Engineer: The target is a VRR-NUC domain-containing protein from Agathobacter rectalis: MQEKDIEKKLRIGIKGIGGLCLKWVSPGYTGVPDRMILLPGGIIRFAELKAPGKTERKRQIVVQRILRHMGFIVYNSVDSVDKVQHIVAECKEVIQHNE

The starting nanobody, numbered sequentially along its chain, is: QVQLVESGGGLVQAGDSLRLSCAASGRTSSSYNIGWFRQALGKEREFVAVIFLVDGETYYTDSVKGRFTISRDNAKNTVYLQMNSLKPEDTAVYYCARLIIANLLQLARPDKYVYWGQGTQVTVSS

Analyst: Every structure and binding outcome here is a computer prediction, not a measurement.

Engineer: The first mutant combines F52W in CDR2 and I101F in CDR3. The binder's Phe52 grazes the target's Ile73, while Ile101 packs against it and makes a backbone hydrogen bond to target Arg45. What happens?

Analyst: The pair is predicted to diminish binding, so the start remains the running best. The nanobody docks differently, with Trp52 against the target's Arg68 and Phe101 against Tyr75, Lys83, His86 and Ile87. The larger rings may not fit the original arrangement, though neither can be blamed individually.

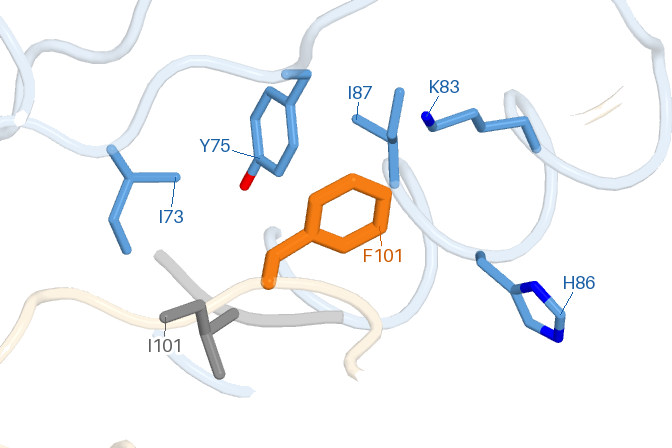
I101F near target Ile73, Tyr75, Lys83, His86 and Ile87, with the old binder laid onto the new pose, the old side chain gray, the new one orange and target residues blue. Only one of the repeated predictions is pictured each time, with dashes for its possible hydrogen bonds; the discussion ignores those that don't recur across predictions.

Engineer: What about L53N with L104H? In CDR2, Leu53 rests on the target's His86. In CDR3, Leu104 lies against target Arg68, Gly71, Phe72 and Ile73, with a backbone-to-backbone hydrogen bond to Gly71.

Analyst: This mutant is far less likely to bind, by the model. No reliable docking emerges, so there are no new contacts to read. Making two hydrophobic contact residues polar plausibly removes too much packing.

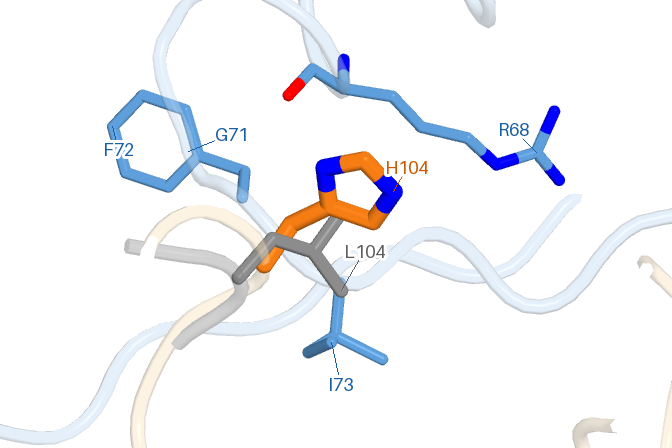
L104H with target Arg68, Gly71, Phe72 and Ile73.

Engineer: And L53Y with Y59R, both in CDR2? Leu53 sits on the target's His86, and Tyr59 only brushes its Arg68.

Analyst: Predicted affinity is essentially unchanged, and the start stays. Tyr53 keeps the His86 contact, joined by the binder's Ser31, while Arg59 brings positive charge near Arg68. A packing gain could be offsetting repulsion, or both mutations could matter little.

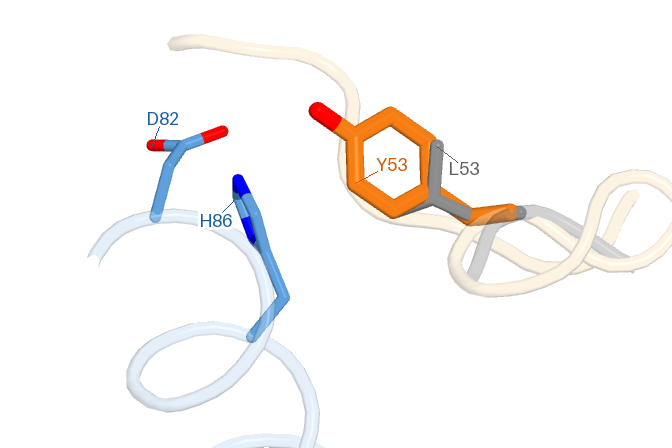
L53Y with target Asp82 and His86.

Engineer: Next are V54I and D55G in CDR2. Val54 contacts the target's Tyr75, Lys83, His86 and Ile87, and Asp55 forms a salt bridge with its Arg68.

Analyst: Together they are predicted to boost binding, and both enter the running best. Ile54 packs against Tyr75, Lys83 and Ile87, Gly55 just skims target Asn76, and the binder's Ala102 gains a backbone hydrogen bond to Arg45. Isoleucine may fill the patch better, or glycine may let the loop settle, despite the lost salt bridge.

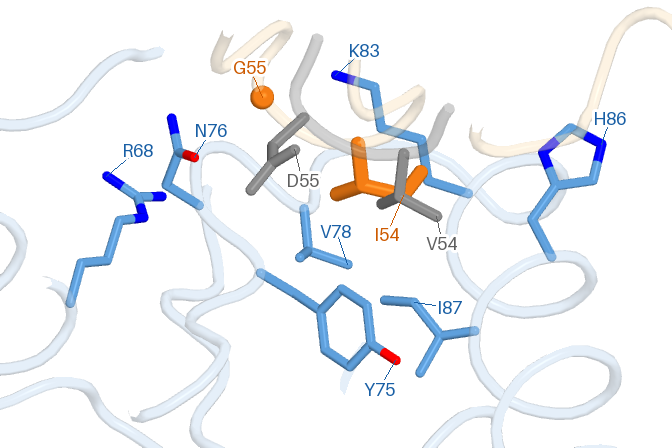
V54I and D55G with target Arg68, Tyr75, Asn76, Lys83, His86 and Ile87.

Engineer: How does G55R with L105F fare? Gly55 hardly meets the target's Asn76, and Leu105 in CDR3 rests on its Gly71.

Analyst: Predicted affinity decreases, so neither is kept. Arg55 packs on Asn76 but sits near the like-charged target Arg68, and Phe105 reaches Met70 as well as Gly71. The binder's Lys112 gains a hydrogen bond to Asn98, while Ala102 loses its bond to Arg45. That loss and the repulsion may outweigh the added contacts.

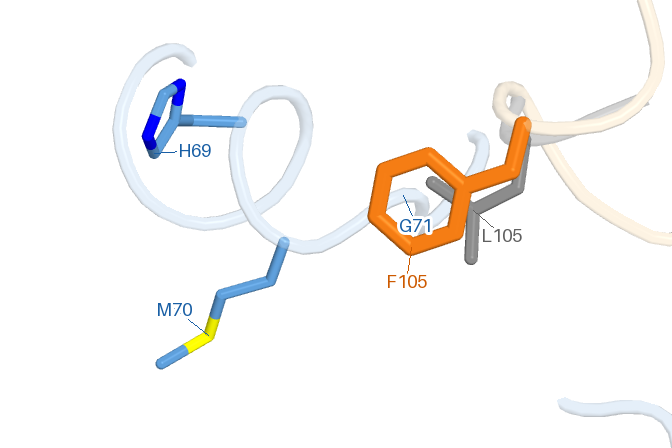
L105F with target His69, Met70 and Gly71.

Engineer: What about I101P alone? Ile101 has its backbone bond to the target's Arg45 and packs against Ile73.

Analyst: By the model, this mutant is more likely to bind, and it becomes the running best. Pro101 preserves both contacts, and the binder's Asp111 gains a backbone hydrogen bond to target His97. Proline restricts the backbone, so it may hold CDR3 in a shape that suits the target.

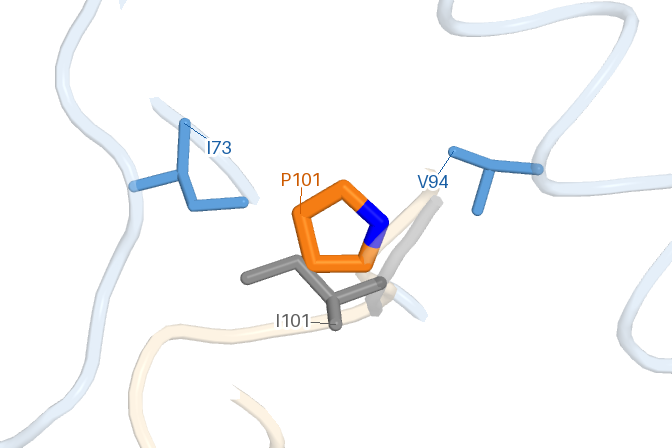
I101P with target Ile73 and Val94.

Engineer: Now E57Y in CDR2 and A102L in CDR3. Glu57 packs and forms a salt bridge with the target's Arg68. Ala102 touches target Ile43 and bonds to Arg45 through its backbone.

Analyst: Predicted affinity increases, and both carry forward. Tyr57 lies against Arg68, and Leu102 retains alanine's contacts. The binder's Phe52 now packs on Ile73, and Pro101 on Glu90. Aromatic rings pair well with arginine, and leucine offers more hydrophobic surface, but their contributions cannot be separated.

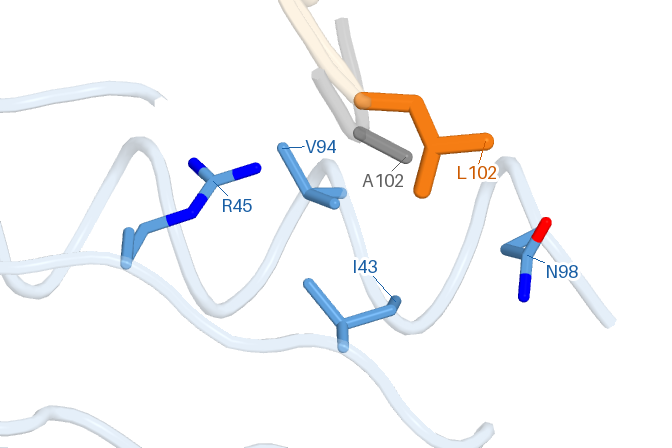
A102L with target Ile43, Arg45, Val94 and Asn98.

Engineer: What does G55Q do, given that Gly55 only skims the target's Asn76?

Analyst: It is predicted to diminish binding, so glycine stays. Gln55 reaches target Tyr75, but the binder's Phe52 comes off Ile73. A side chain here may shift CDR2 at a neighbor's expense.

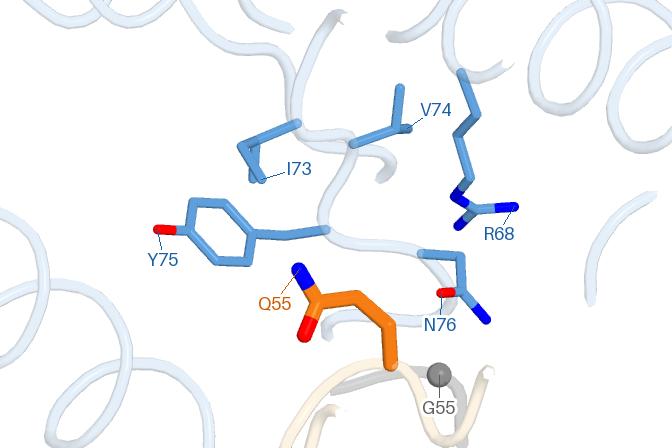
G55Q with target Arg68, Ile73, Val74, Tyr75 and Asn76.

Engineer: And G55K, replacing that same glycine beside Asn76?

Analyst: Predicted affinity decreases sharply, and lysine is dropped. Lys55 makes scarcely any contact with Asn76, and Phe52 again leaves the target's Ile73. Lysine seems to disturb the loop while offering nothing in return.

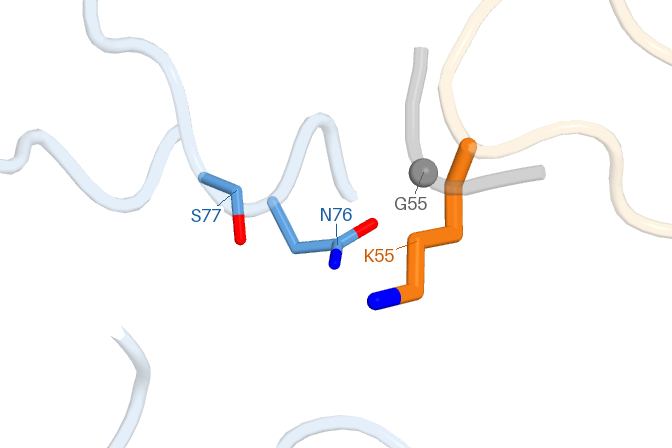
G55K with target Asn76 and Ser77.

Engineer: Suppose I54L comes with G55T. Ile54 lies against the target's Tyr75, Lys83 and Ile87, with Gly55 just short of Asn76.

Analyst: The model finds this mutant less likely to bind, and the running best holds. Leu54 adds target His86 and a backbone hydrogen bond to Lys83, Thr55 meets Tyr75, and the binder's Ser31 bonds to Glu90. However, Phe52 loses Ile73 and Leu53 loses His86. The rearranged loop apparently gives up more than it gains.

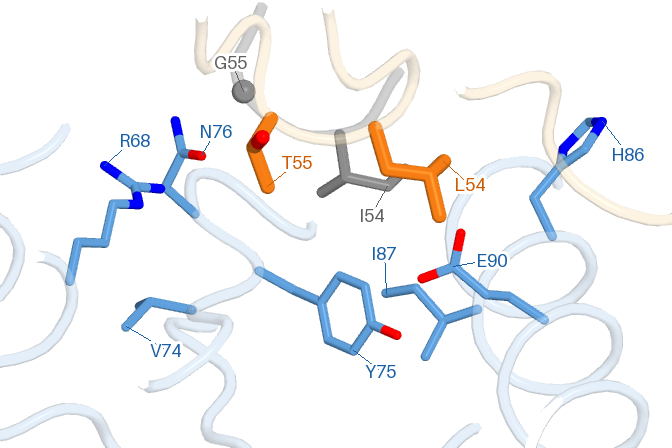
I54L and G55T with target Tyr75, Asn76, His86, Ile87 and Glu90.

Engineer: What about N103W in CDR3? Asn103 makes only glancing contact with the target's Gly71 and Ile73.

Analyst: It is predicted to diminish binding greatly and is not kept. Trp103 merely grazes those residues and Arg45, while the binder's Phe52 loses Ile73. The ring seems to find no pocket, though the contacts do not fully explain so large a drop.

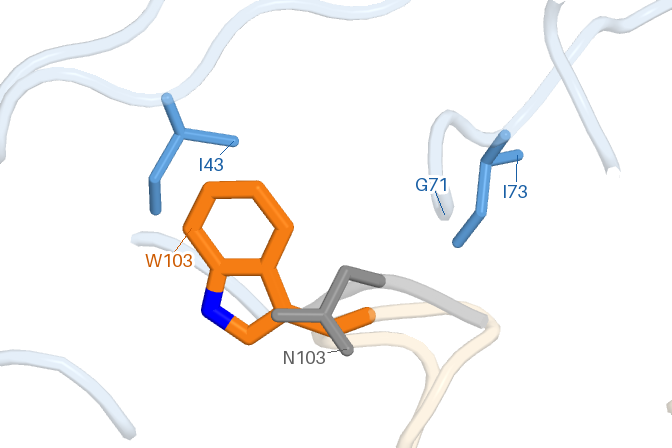
N103W with target Ile43, Gly71 and Ile73.

Engineer: Then I54Q, where isoleucine packs against the target's Tyr75, Lys83 and Ile87?

Analyst: Predicted affinity decreases, so isoleucine remains. Gln54 keeps Tyr75 and hydrogen-bonds to the backbone of target Asn76, but gives up Lys83 and Ile87. The polar bond probably cannot replace that hydrophobic packing.

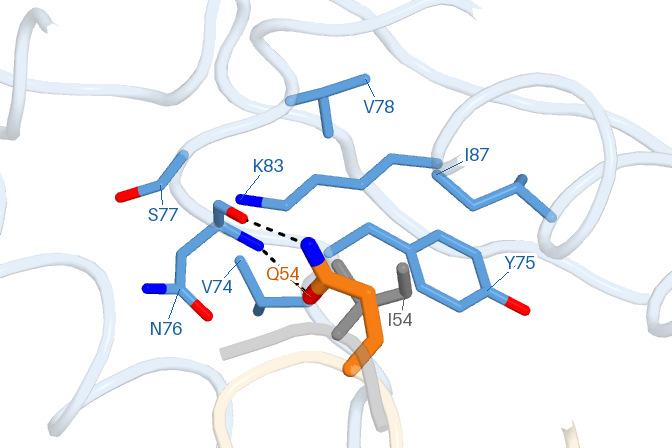
I54Q with target Tyr75, Asn76, Lys83 and Ile87.

Engineer: How about D111L in CDR3? In the running best, Asp111 only lightly touches the target's His97.

Analyst: This one is less likely to bind, by the model, and is set aside. Leu111 packs on target Val94 and His97, and the binder's Lys112 also meets His97. But Ile100 loses both of those residues, and Pro101 loses Ile73. Leucine appears to compete for a surface that Ile100 already covers.

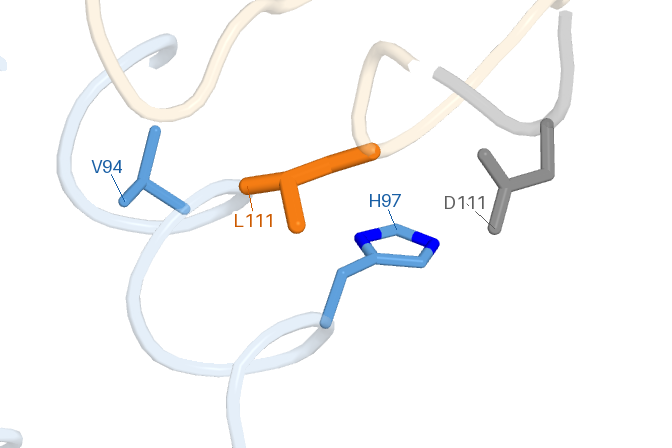
D111L near target Val94 and His97, with the old binder laid onto the new pose.

Engineer: What if I54V and P101I restore two starting residues? Ile54 contacts the target's Tyr75, Lys83 and Ile87. Pro101 packs on Ile73 and Glu90, with its backbone bond to Arg45.

Analyst: Reverting them is predicted to diminish binding, so Ile54 and Pro101 stay. Val54 misses Lys83, and Ile101 misses Glu90. The binder's Phe52 also loses Ile73, and Ile100 loses Val94. This fits proline's earlier benefit, but does not isolate position 54.

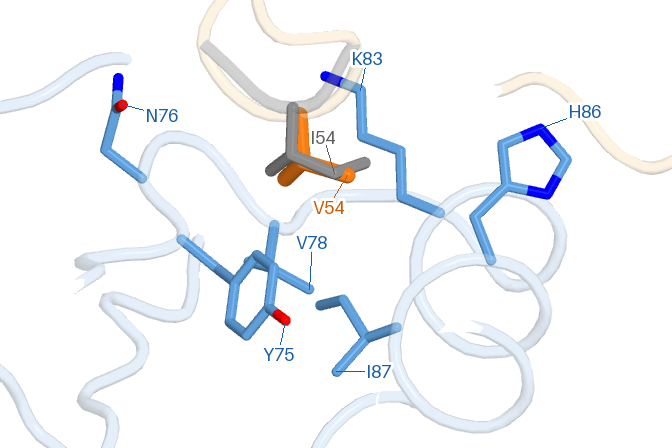
I54V with target Tyr75, Lys83, His86 and Ile87.

Engineer: And G55R by itself, at the glycine that skims the target's Asn76?

Analyst: The model makes it much less likely to bind, and glycine is retained. Arg55 packs on Asn76 and hydrogen-bonds to target Ser77, while the binder's Tyr57 bonds to Arg68 and Asn76. Yet Phe52 loses Ile73 once more. Glycine's small size or backbone freedom seems to matter more than extra bonds, and positive charge may be especially unwelcome.

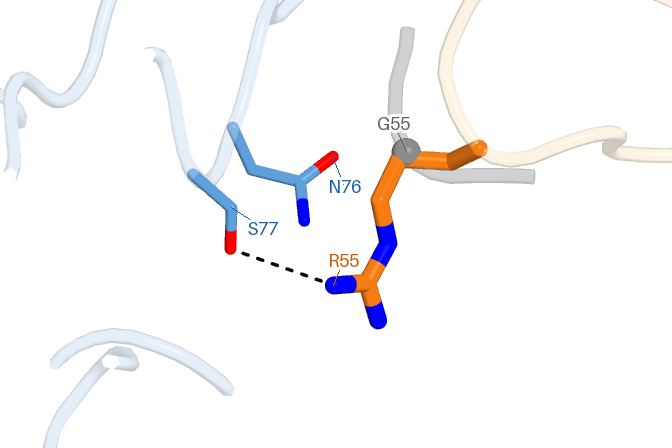
G55R with target Asn76 and Ser77.

Engineer: What does K112N do? Lys112, in CDR3, has no lasting contact with the target.

Analyst: The mutation is predicted to boost binding and joins the running best. Asn112 hydrogen-bonds to the target's His97. A short amide probably holds that bond more readily than a long, flexible lysine.

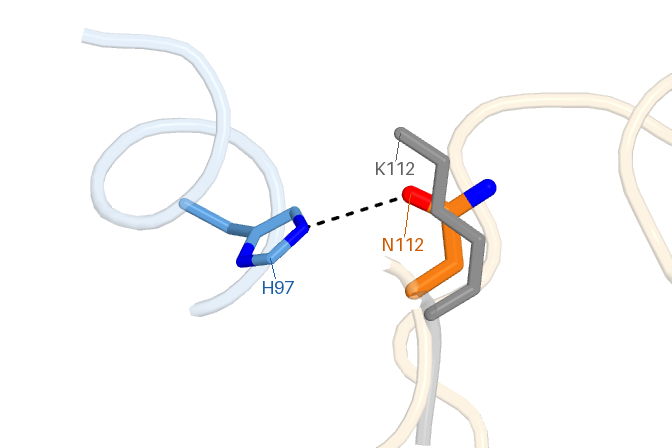
K112N with target His97.

Engineer: What about I100L in CDR3? Ile100 packs against the target's Val94 and His97.

Analyst: Predicted affinity decreases steeply, so Ile100 stays. Leu100 keeps His97 but loses Val94. The binder's Leu102 also loses its contact with target Asn98, and Asn112 its bond to His97. The two side chains are isomers, which suggests that isoleucine's branching near the backbone matters to the fit.

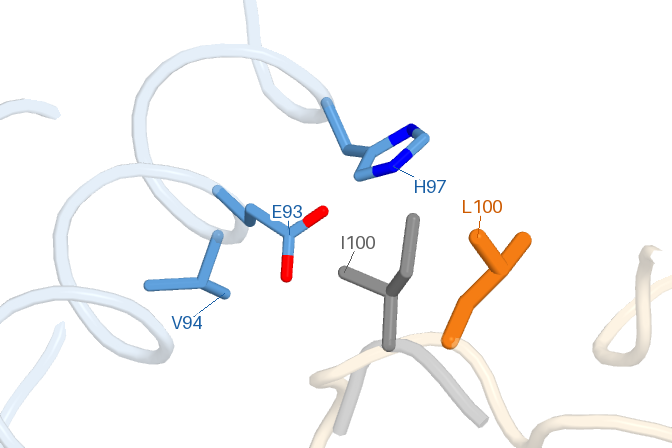
I100L with target Glu93, Val94 and His97.

Engineer: Which design comes out best overall?

Analyst: The one carrying V54I, D55G, E57Y, I101P, A102L and K112N. It is far more likely to bind than the start, by the model, and its interface is predicted with confidence.

Its sequence is: QVQLVESGGGLVQAGDSLRLSCAASGRTSSSYNIGWFRQALGKEREFVAVIFLIGGYTYYTDSVKGRFTISRDNAKNTVYLQMNSLKPEDTAVYYCARLIPLNLLQLARPDNYVYWGQGTQVTVSS

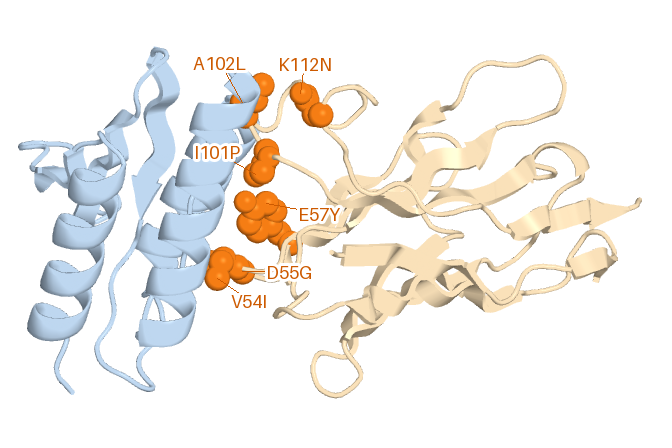
The whole final complex, with the target pale blue, the binder pale orange and side chains that differ from the start as orange spheres.

Engineer: So what does this target want from a binder?

Analyst: The predictions favor closely fitted hydrophobic packing, supported by hydrogen bonds. In CDR3, that means isoleucine at 100 against the target's Val94 and His97, and proline at 101, whose backbone bonds to Arg45. Leu102 also bonds to Arg45 and packs on His97 and Asn98, while Leu104 and Leu105 cover the target loop around Gly71.

In CDR2, they favor hydrophobic isoleucine at 54 against target Tyr75 and Lys83, with glycine at 55. Phe52 meets Ile73, Leu53 meets His86, and Tyr57 lies on Arg68. Like Leu102, Tyr57 is supported only as half of a pair.

Among polar contacts, the binder's Asp111 and Asn112 bond to target His97. Asn33 in CDR1 bonds to Glu90, and Arg98 forms a salt bridge with Glu93, though neither binder position is varied.

The predictions disfavor lysine or arginine at binder position 55, glutamine at 54, tryptophan at 103, leucine at 100 or 111, and making 53 and 104 polar together. Above all, they favor preserving the existing fit over adding contacts that displace a neighbor.